Interviewer: What is the target?

Designer: A flavodoxin from Streptomyces, possibly just one domain of the protein.

Interviewer: And the site?

Designer: A patch of helices and loops where arginines surround a glycine pair and an exposed proline. All structures and binding outcomes here come from a prediction model, with nothing measured experimentally.

Interviewer: The target sequence is MTRTPGDVATRNFTFVLGSARSGGNTEALARHAAGGLRPDTGRTWLRLHDLPLPEFTEPGPGDGRPAPRGNEKLLLDATLGSTDLVVASPLYWYSVSAATKLYLDYWALWMGLPDVGFRERMRGKTLWAVTAYARGEARDTDPLTGMLRQTADYLGMRWGGALLTRAGRPADLEGDPAVLRRAARFFGDPG

The starting binder, a nanobody, is QVQLQESGGGVVGPGGSLRLACAFSGRTSSILNIAWFRQTPGEERDFVAAIIMVDGATSYGDFVEGRFTITRDNAKNTVNLQMNFLKPEDTADYYCAAEGLSSTGKTFAYWGQGTQVTVSS

Predicted structure:
């Protein structure tokens, strides 16, 4: 594929890591998937545990909407600056982690920022999910993937799909070459 | 910890060939891919070629135009770059880099020292 003006947009990935601790199987799985991208493809890694947000509250009637600052602004800018957004979350009670859900709740505030144009800027981006789950079946992730797919649909984003694997121990992932090959091909050529 | 060392650079005439080698050591099971980059003074680094360690899939920068081939030698723990039909524009410092599982905020956390390739008549 040649890189000429107006042909194919350059992909730029933001990985939102929702694990409660660093170095877990979900993060490792996301990194294996990223390893299949061309080296010149942009990647931004955001560990939500390292970027705490205040509890989500909606402004009251007549309240102003404060401009994003600090961690919120960093997360907003990285979200908007991507062509591909990857939600890499463990499976907690059939859904994304609390940190991941808090990040998504902040999209509600960002939708209301008139100078940002959040809805318009999210349109056409691809949303992906990456989840390593310790127990159960792949279908136990259906609420997680369903929520993310609905979120993508609502904002006019593309749903890229979900990379899902059972991996309870660190060695489970590294000892499964078929999973690692599937991960390496997950983000594929967009076409 | 992953360590990379390049070799094989040198001076060659236009149309000539060189074979660069990247020896890798340390925690090699954590290496996701190995790539070659090149850089001329005052310019940004260019992607040359990469190989995905798990399945051997390769990719190349557009300027390569079929002239270079990246391969892995499992017996020697090396990744090689065969460079054919060299042009003066290929003159640069060539760097081997590895993407690993460790989170550092950078895609390629491990770099070699570089090896110079000069194409001159």
């Amino acid at each position: 594929m040649t890189r000429t003006p107006g042909d194919v947009a350059t992909r730029n990935f933001t990985f939102v890591l929702g694990s409660a601790r660093s170095g877990g199987n979900t993060e490792a799985l996301a990194r294996h998937a990223a390893g299949g991208l061309r080296p010149d493809t942009g990647r931004t890694w955001l560990r939500l545990h390292d970027l705490p947000l205040p509890e989500f509250t909606e402004p009251g009637p007549g309240d102003g909407r404060p401009a994003p600052r600090g961690n919120e602004k960093l997360l907003l800018d990285a979200t908007l600056g991507s062509t591909d957004l990857v939600v890499a979350s463990p499976l907690y009670w059939y859904s994304v982690s609390a940190a991941t859900k808090l990040y998504l709740d902040y999209w509600a505030l960002w939708m209301g920022l008139p100078d940002v144009g959040f809805r318009e800027r999210m349109r056409g981006k691809t949303l992906w999910a990456v989840t390593a789950y310790a127990r159960g079946e792949a279908r136990d992730t259906d609420p997680l993937t369903g929520m993310l797919r609905q979120t993508a649909d609502y904002l006019g984003m593309r749903w890229g799909g979900a990379l899902l694997t059972r991996a309870g121990r660190p060695a489970d992932l590294e000892g499964d070459p078929a999973v690692l090959r599937r991960a390496a091909r997950f983000f594929g050529d967009p076409g | 910890q992953v360590q990379l060392q390049e070799s094989g650079g040198g001076v060659v005439g236009p149309g000539g060939s060189l074979r660069l080698a990247c020896a890798f050591s340390g925690r090699t099971s954590s290496i996701l891919n190995i790539a070659w980059f090149r850089q001329t003074p005052g310019e940004e680094r260019d992607f040359v070629a990469a190989i995905i360690m798990v399945d051997g899939a390769t990719s190349y920068g557009d300027f390569v135009e079929g002239r270079f081939t990246i391969t892995r030698d499992n017996a020697k723990n090396t990744v090689n770059l065969q460079m054919n039909f060299l042009k003066p524009e290929d003159t640069a410092d060539y760097y081997c880099a590895a993407e690993g599982l460790s989170s550092t905020g950078k895609t390629f956390a491990y770099w070699g020292q570089g090896t110079q390739v000069t194409v001159s008549s």

How do they meet?

Designer: Numbering sequentially along each chain, the binder's CDR1 lies against target Arg31, His32 and Gly35, and CDR2 against Gly36, Leu180, Arg181 and Arg185. Binder Ala35, Phe47, Ala50 and Phe108 gather around target Pro39. Each mutant is compared with the reference, the best design so far.

Interviewer: What does T107Q in CDR3 do?

Designer: It is predicted to stabilize the complex. Threonine rests against target Arg43. Glutamine keeps that contact, adds packing on Pro39 and hydrogen-bonds to its backbone, probably thanks to its longer reach. This mutant becomes the reference.

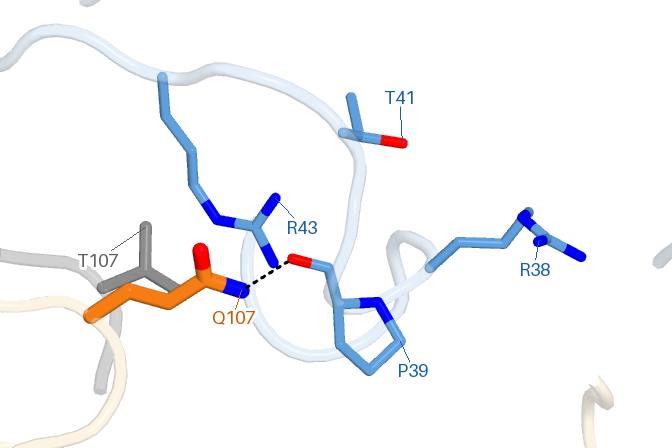
T107Q near target Pro39, Thr41 and Arg43, with the old side chain gray, the new one orange and target residues blue. The close-ups each come from a single predicted structure, whose polar contacts are dashed; the discussion ignores those that don't recur across predictions.

Interviewer: And E99Q, also in CDR3?

Designer: Predicted affinity falls sharply. Binder Glu99 only grazes target Gly35 and Arg43, yet with glutamine the model finds no reliable binding pose. The shapes are similar, so the negative charge may matter beside Arg43.

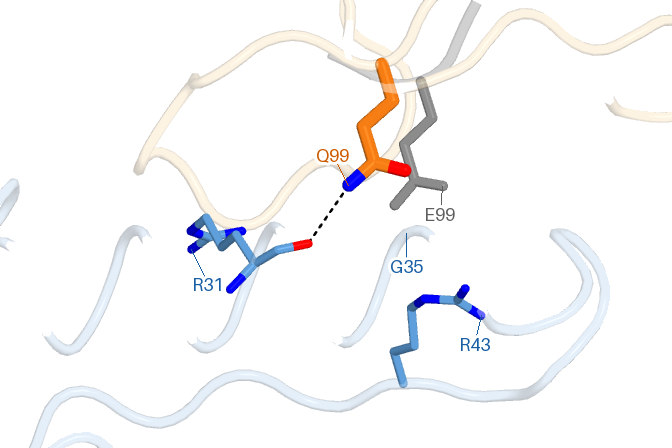
E99Q with target Arg31, Gly35 and Arg43.

Interviewer: What about N33T in CDR1?

Designer: It is predicted to destabilize the complex greatly. Binder Asn33 hydrogen-bonds to the backbone of target Gly35, while the mutant has no dependable pose. Threonine is polar too, but perhaps too short to make that bond.

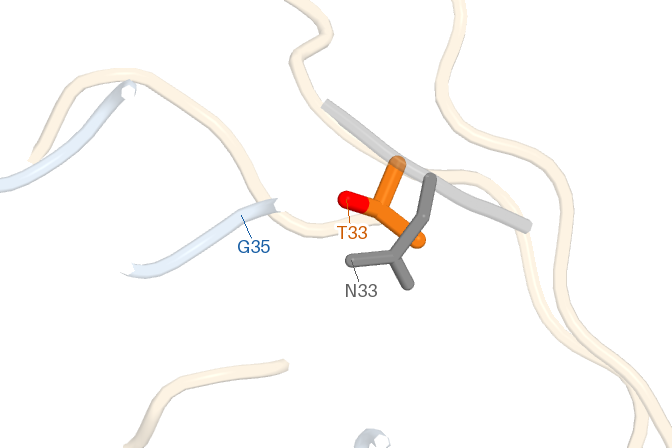
N33T beside target Gly35.

Interviewer: And N33L?

Designer: Predicted affinity drops steeply, again without a settled pose. Leucine is about asparagine's size, but its side chain cannot hydrogen-bond. Together, these mutants suggest that target Gly35 needs a partner with both reach and polarity.

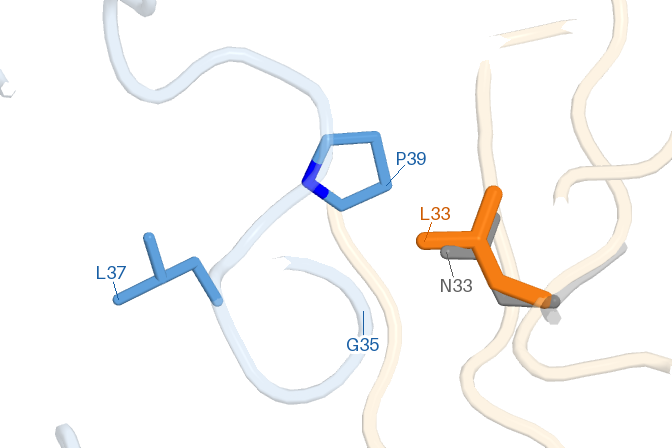
N33L with target Gly35, Leu37 and Pro39.

Interviewer: How about L32Y in CDR1 with A57K in CDR2?

Designer: The pair is predicted to destabilize the complex severely. Binder Leu32 lies against target His32 and Gly35, and Ala57 has no lasting contact. The mutant's placement is uncertain. Tyrosine might crowd the helix, but the mutations' effects cannot be separated.

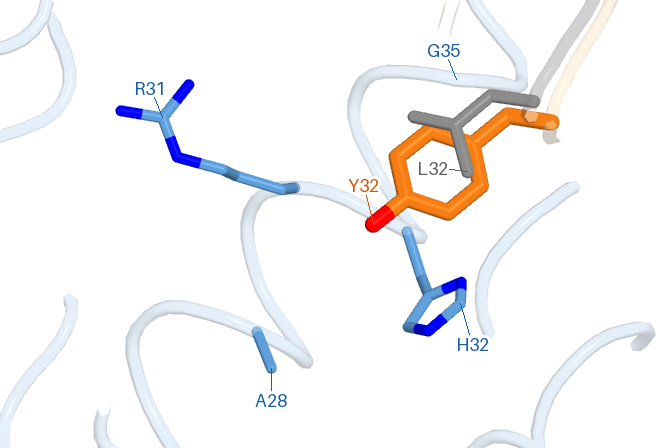
L32Y with target Ala28, Arg31, His32 and Gly35.

Interviewer: What happens with D55Q in CDR2 and F108W in CDR3?

Designer: There is a large fall in predicted affinity, and no trustworthy pose. Binder Asp55 touches target Arg181 and forms a salt bridge with Arg185, while Phe108 sits on Pro39. Losing the charge or enlarging the ring could be responsible, or both.

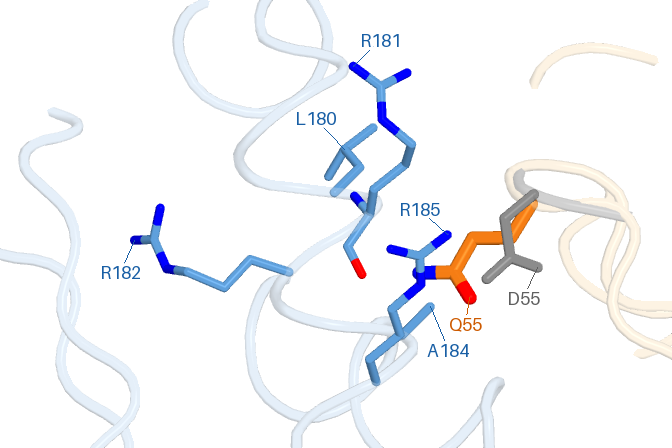
D55Q, laid onto the earlier design's pose, with target Leu180, Arg181 and Arg185.

Interviewer: And L101F in CDR3?

Designer: The complex is predicted to be much less stable. Binder Leu101 only brushes target Ala28, Arg31, His32 and Glu174, and phenylalanine yields no convincing pose. Such light contacts do little to explain the loss.

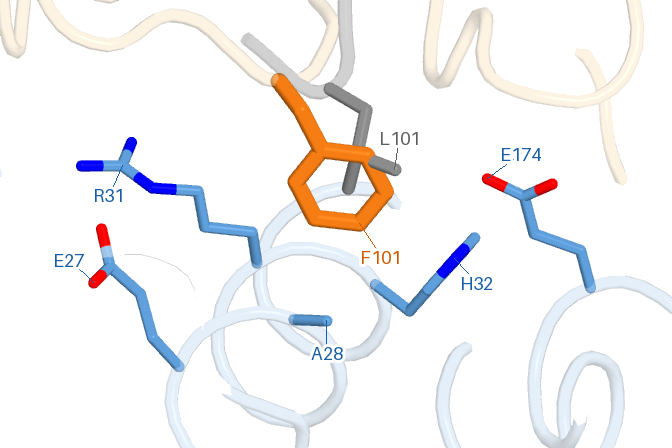
L101F with target Ala28, Arg31, His32 and Glu174.

Interviewer: What does Q107I do?

Designer: Predicted affinity falls a long way, with no clear pose. Isoleucine cannot make glutamine's hydrogen bond to target Pro39. The original threonine lacks that bond too, so the extra hydrophobic bulk near Arg43 may also be a problem. Binder Gln107 stays.

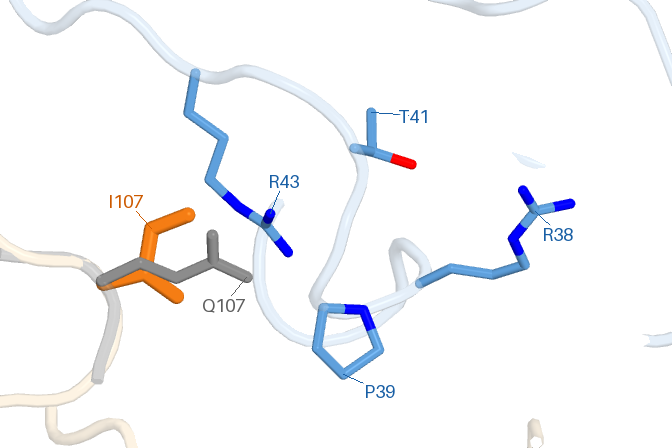
Q107I with target Pro39, Thr41 and Arg43.

Interviewer: What about A57R in CDR2 with G105D in CDR3?

Designer: Predicted affinity rises greatly. Neither original residue has a steady target contact. Binder Arg57 now hydrogen-bonds to the backbones of target Ala184 and Gly188 and lies against Arg185, despite their like charges. Binder Asp105 forms a salt bridge with target Arg47, and binder Ser59 gains packing on Pro190. Either mutation may contribute, and both enter the reference.

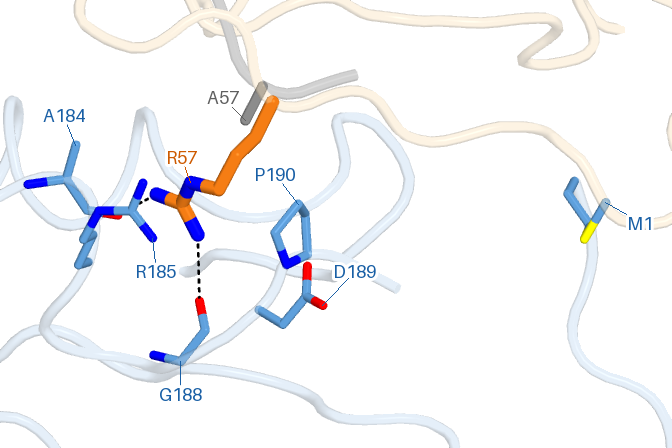
A57R with target Ala184, Arg185, Gly188, Asp189 and Pro190.

Interviewer: And L32H with R57Y?

Designer: Together they are predicted to destabilize the complex strongly. The binder's new histidine keeps leucine's packing and adds hydrogen bonds to target His32 and the Arg31 backbone, while binder Leu101 gains contact with Ala28. However, binder Tyr57 rests on target Pro190 without arginine's backbone bonds. Binder Ser59 loses Pro190, and binder Tyr60 loses its backbone bond to Arg38. The losses apparently outweigh the gains, though neither mutation can be singled out.

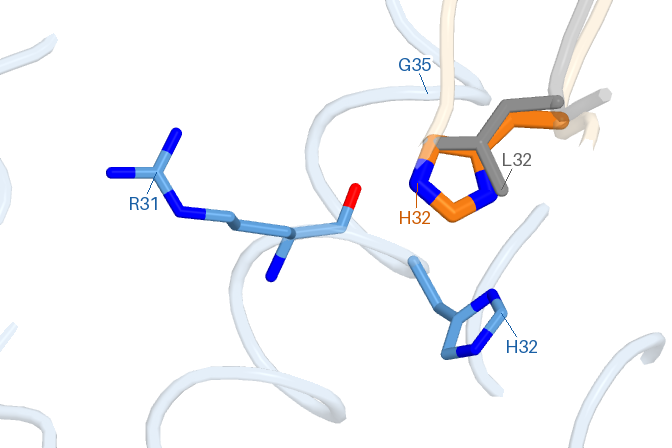
L32H with target Arg31, His32 and Gly35.

Interviewer: How do R27S and L32K, both in CDR1, fare?

Designer: Predicted affinity is far lower, and the pose becomes unreliable. Binder Arg27 has no persistent target contact, whereas Leu32 sits against target His32 and Gly35. Lysine might be repelled by nearby target Arg31, but R27S could also alter the loop.

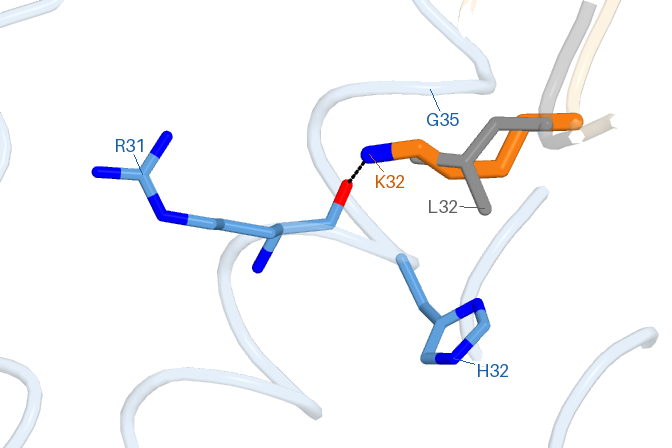
L32K with target Arg31, His32 and Gly35.

Interviewer: And F108L?

Designer: This mutation is predicted to stabilize the complex. Leucine packs against target Pro39, as phenylalanine does, and the other changes lie around it. Binder Ala35 gains contact with Pro39, Glu99 forms a salt bridge with target Arg43, and Gln107 bonds to the backbone of target Thr41, although Asp105 loses its bridge to target Arg47. The smaller side chain may let its neighbors settle closer. This is the new reference.

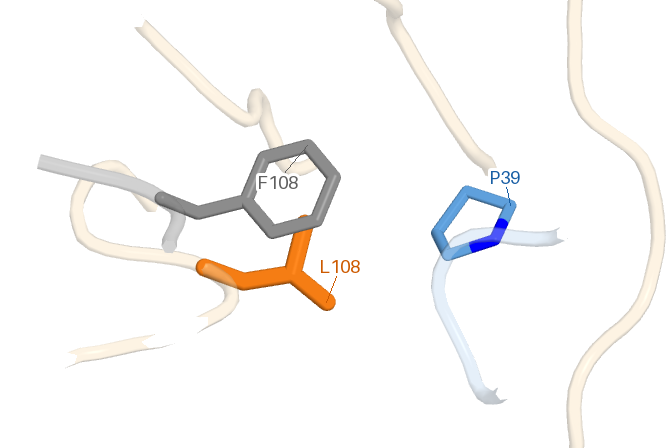
F108L beside target Pro39.

Interviewer: What about E99Y with S103Q, both in CDR3?

Designer: They are predicted to destabilize the complex heavily, leaving no credible pose. Binder Glu99 packs and pairs with target Arg43, while Ser103 hardly reaches Arg31. Losing the acid is a plausible cause, given E99Q, but S103Q may contribute.

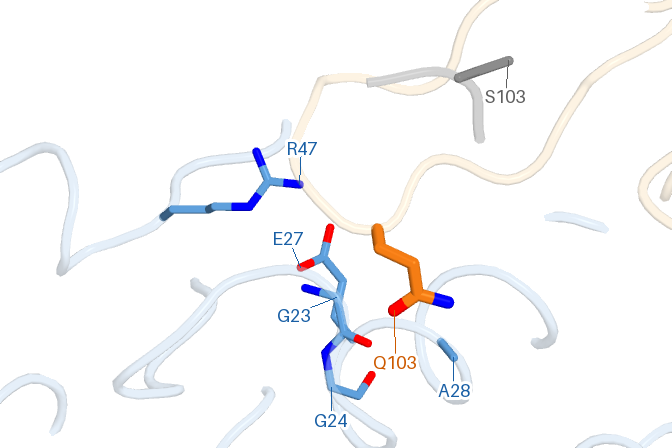
S103Q, laid onto the earlier design's pose, with target Glu27, Ala28 and Arg47.

Interviewer: And R57K alone?

Designer: Predicted affinity falls. In this reference, binder Arg57 forms a salt bridge with target Asp189, bonds to the Ala184 backbone and lies against Arg185. Lysine keeps only the bridge, and binder Ile52 and Ser59 lose target Pro190. Arginine's broad, hydrogen-bonding tip seems to supply something that charge alone cannot.

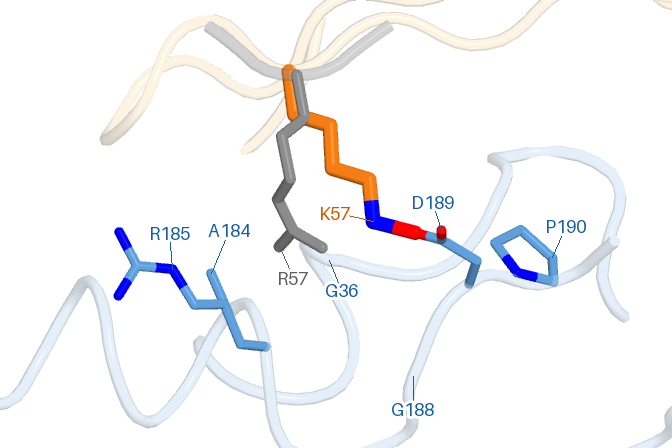
R57K with target Ala184, Arg185, Asp189 and Pro190.

Interviewer: What does S103N do?

Designer: Predicted affinity is essentially unchanged. Serine and asparagine both just skim target Arg31, so there is probably little to gain or lose. The reference keeps Ser103.

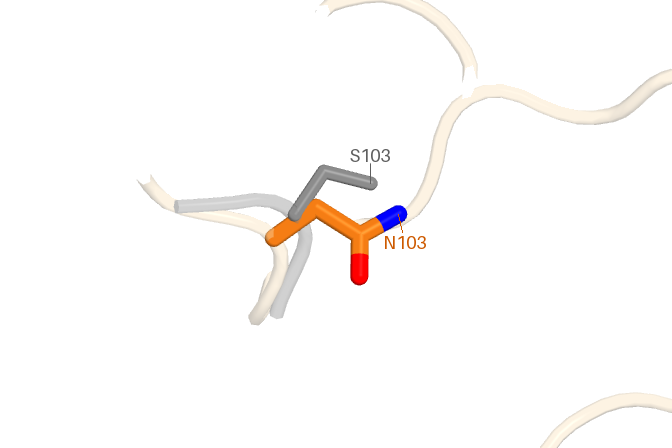
S103N, with no target residue close enough to be drawn.

Interviewer: And S59R in CDR2?

Designer: It is predicted to destabilize the complex. Serine touches target Arg38 and Pro190. Arginine keeps Arg38 and adds a bond to the Gly36 backbone and a salt bridge with Asp189, but both it and binder Ile52 lose Pro190. That packing may be worth more than the new bonds, so Ser59 stays.

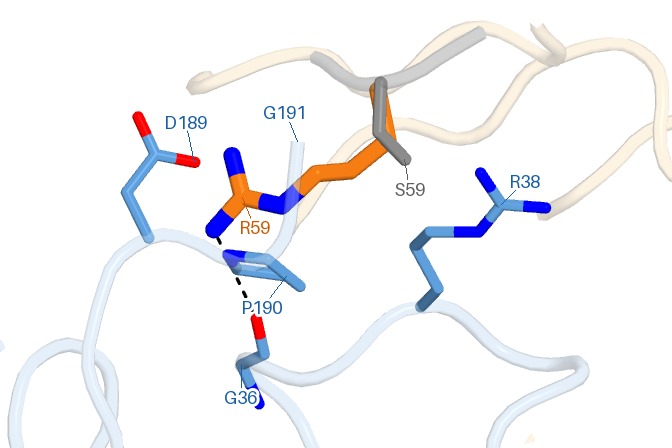
S59R with target Gly36, Arg38, Asp189 and Pro190.

Interviewer: Which design is best overall?

Designer: The one carrying A57R, G105D, T107Q and F108L. Its interface is confidently modelled, and its predicted affinity is far above the starting design's.

Its sequence is QVQLQESGGGVVGPGGSLRLACAFSGRTSSILNIAWFRQTPGEERDFVAAIIMVDGRTSYGDFVEGRFTITRDNAKNTVNLQMNFLKPEDTADYYCAAEGLSSTDKQLAYWGQGTQVTVSS

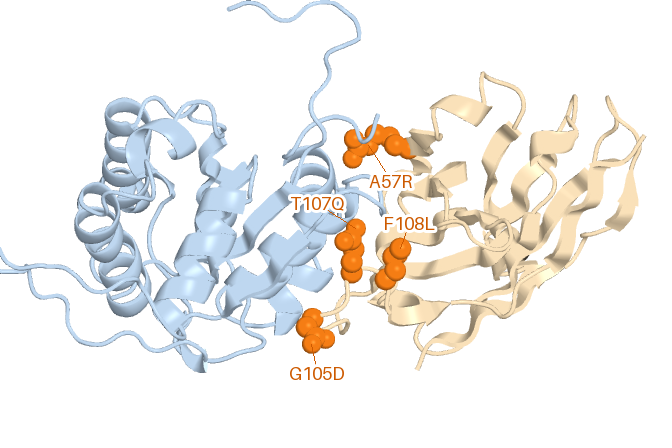
The whole final complex, with the target pale blue, the binder pale orange and side chains that differ from the start as orange spheres.

Interviewer: So what does this target want from a binder?

Designer: The predictions favor a hydrophobic pocket around target Pro39, made from binder Ala35, Phe37, Phe47, Ala50 and Leu108, with leucine preferred to phenylalanine at 108. They favor amides that reach the target's backbone: binder Asn33 to Gly35, and Gln107 to Pro39, Thr41 and Arg43. Binder Glu99 supplies an acid for target Arg43, and Arg57 engages target Ala184 and Asp189, while Ile52 and a small Ser59 cover Pro190.

Binder Leu32 against the helix and Asp55 opposite target Arg185 look worth keeping, though they change only in paired mutations. Asp105 has no steady contact in the final model, so its value is unclear. The predictions argue against hydrophobic replacements at binder positions 33 and 107, neutralizing Glu99, phenylalanine at 101, and trading the packing on target Pro190 for extra polar bonds.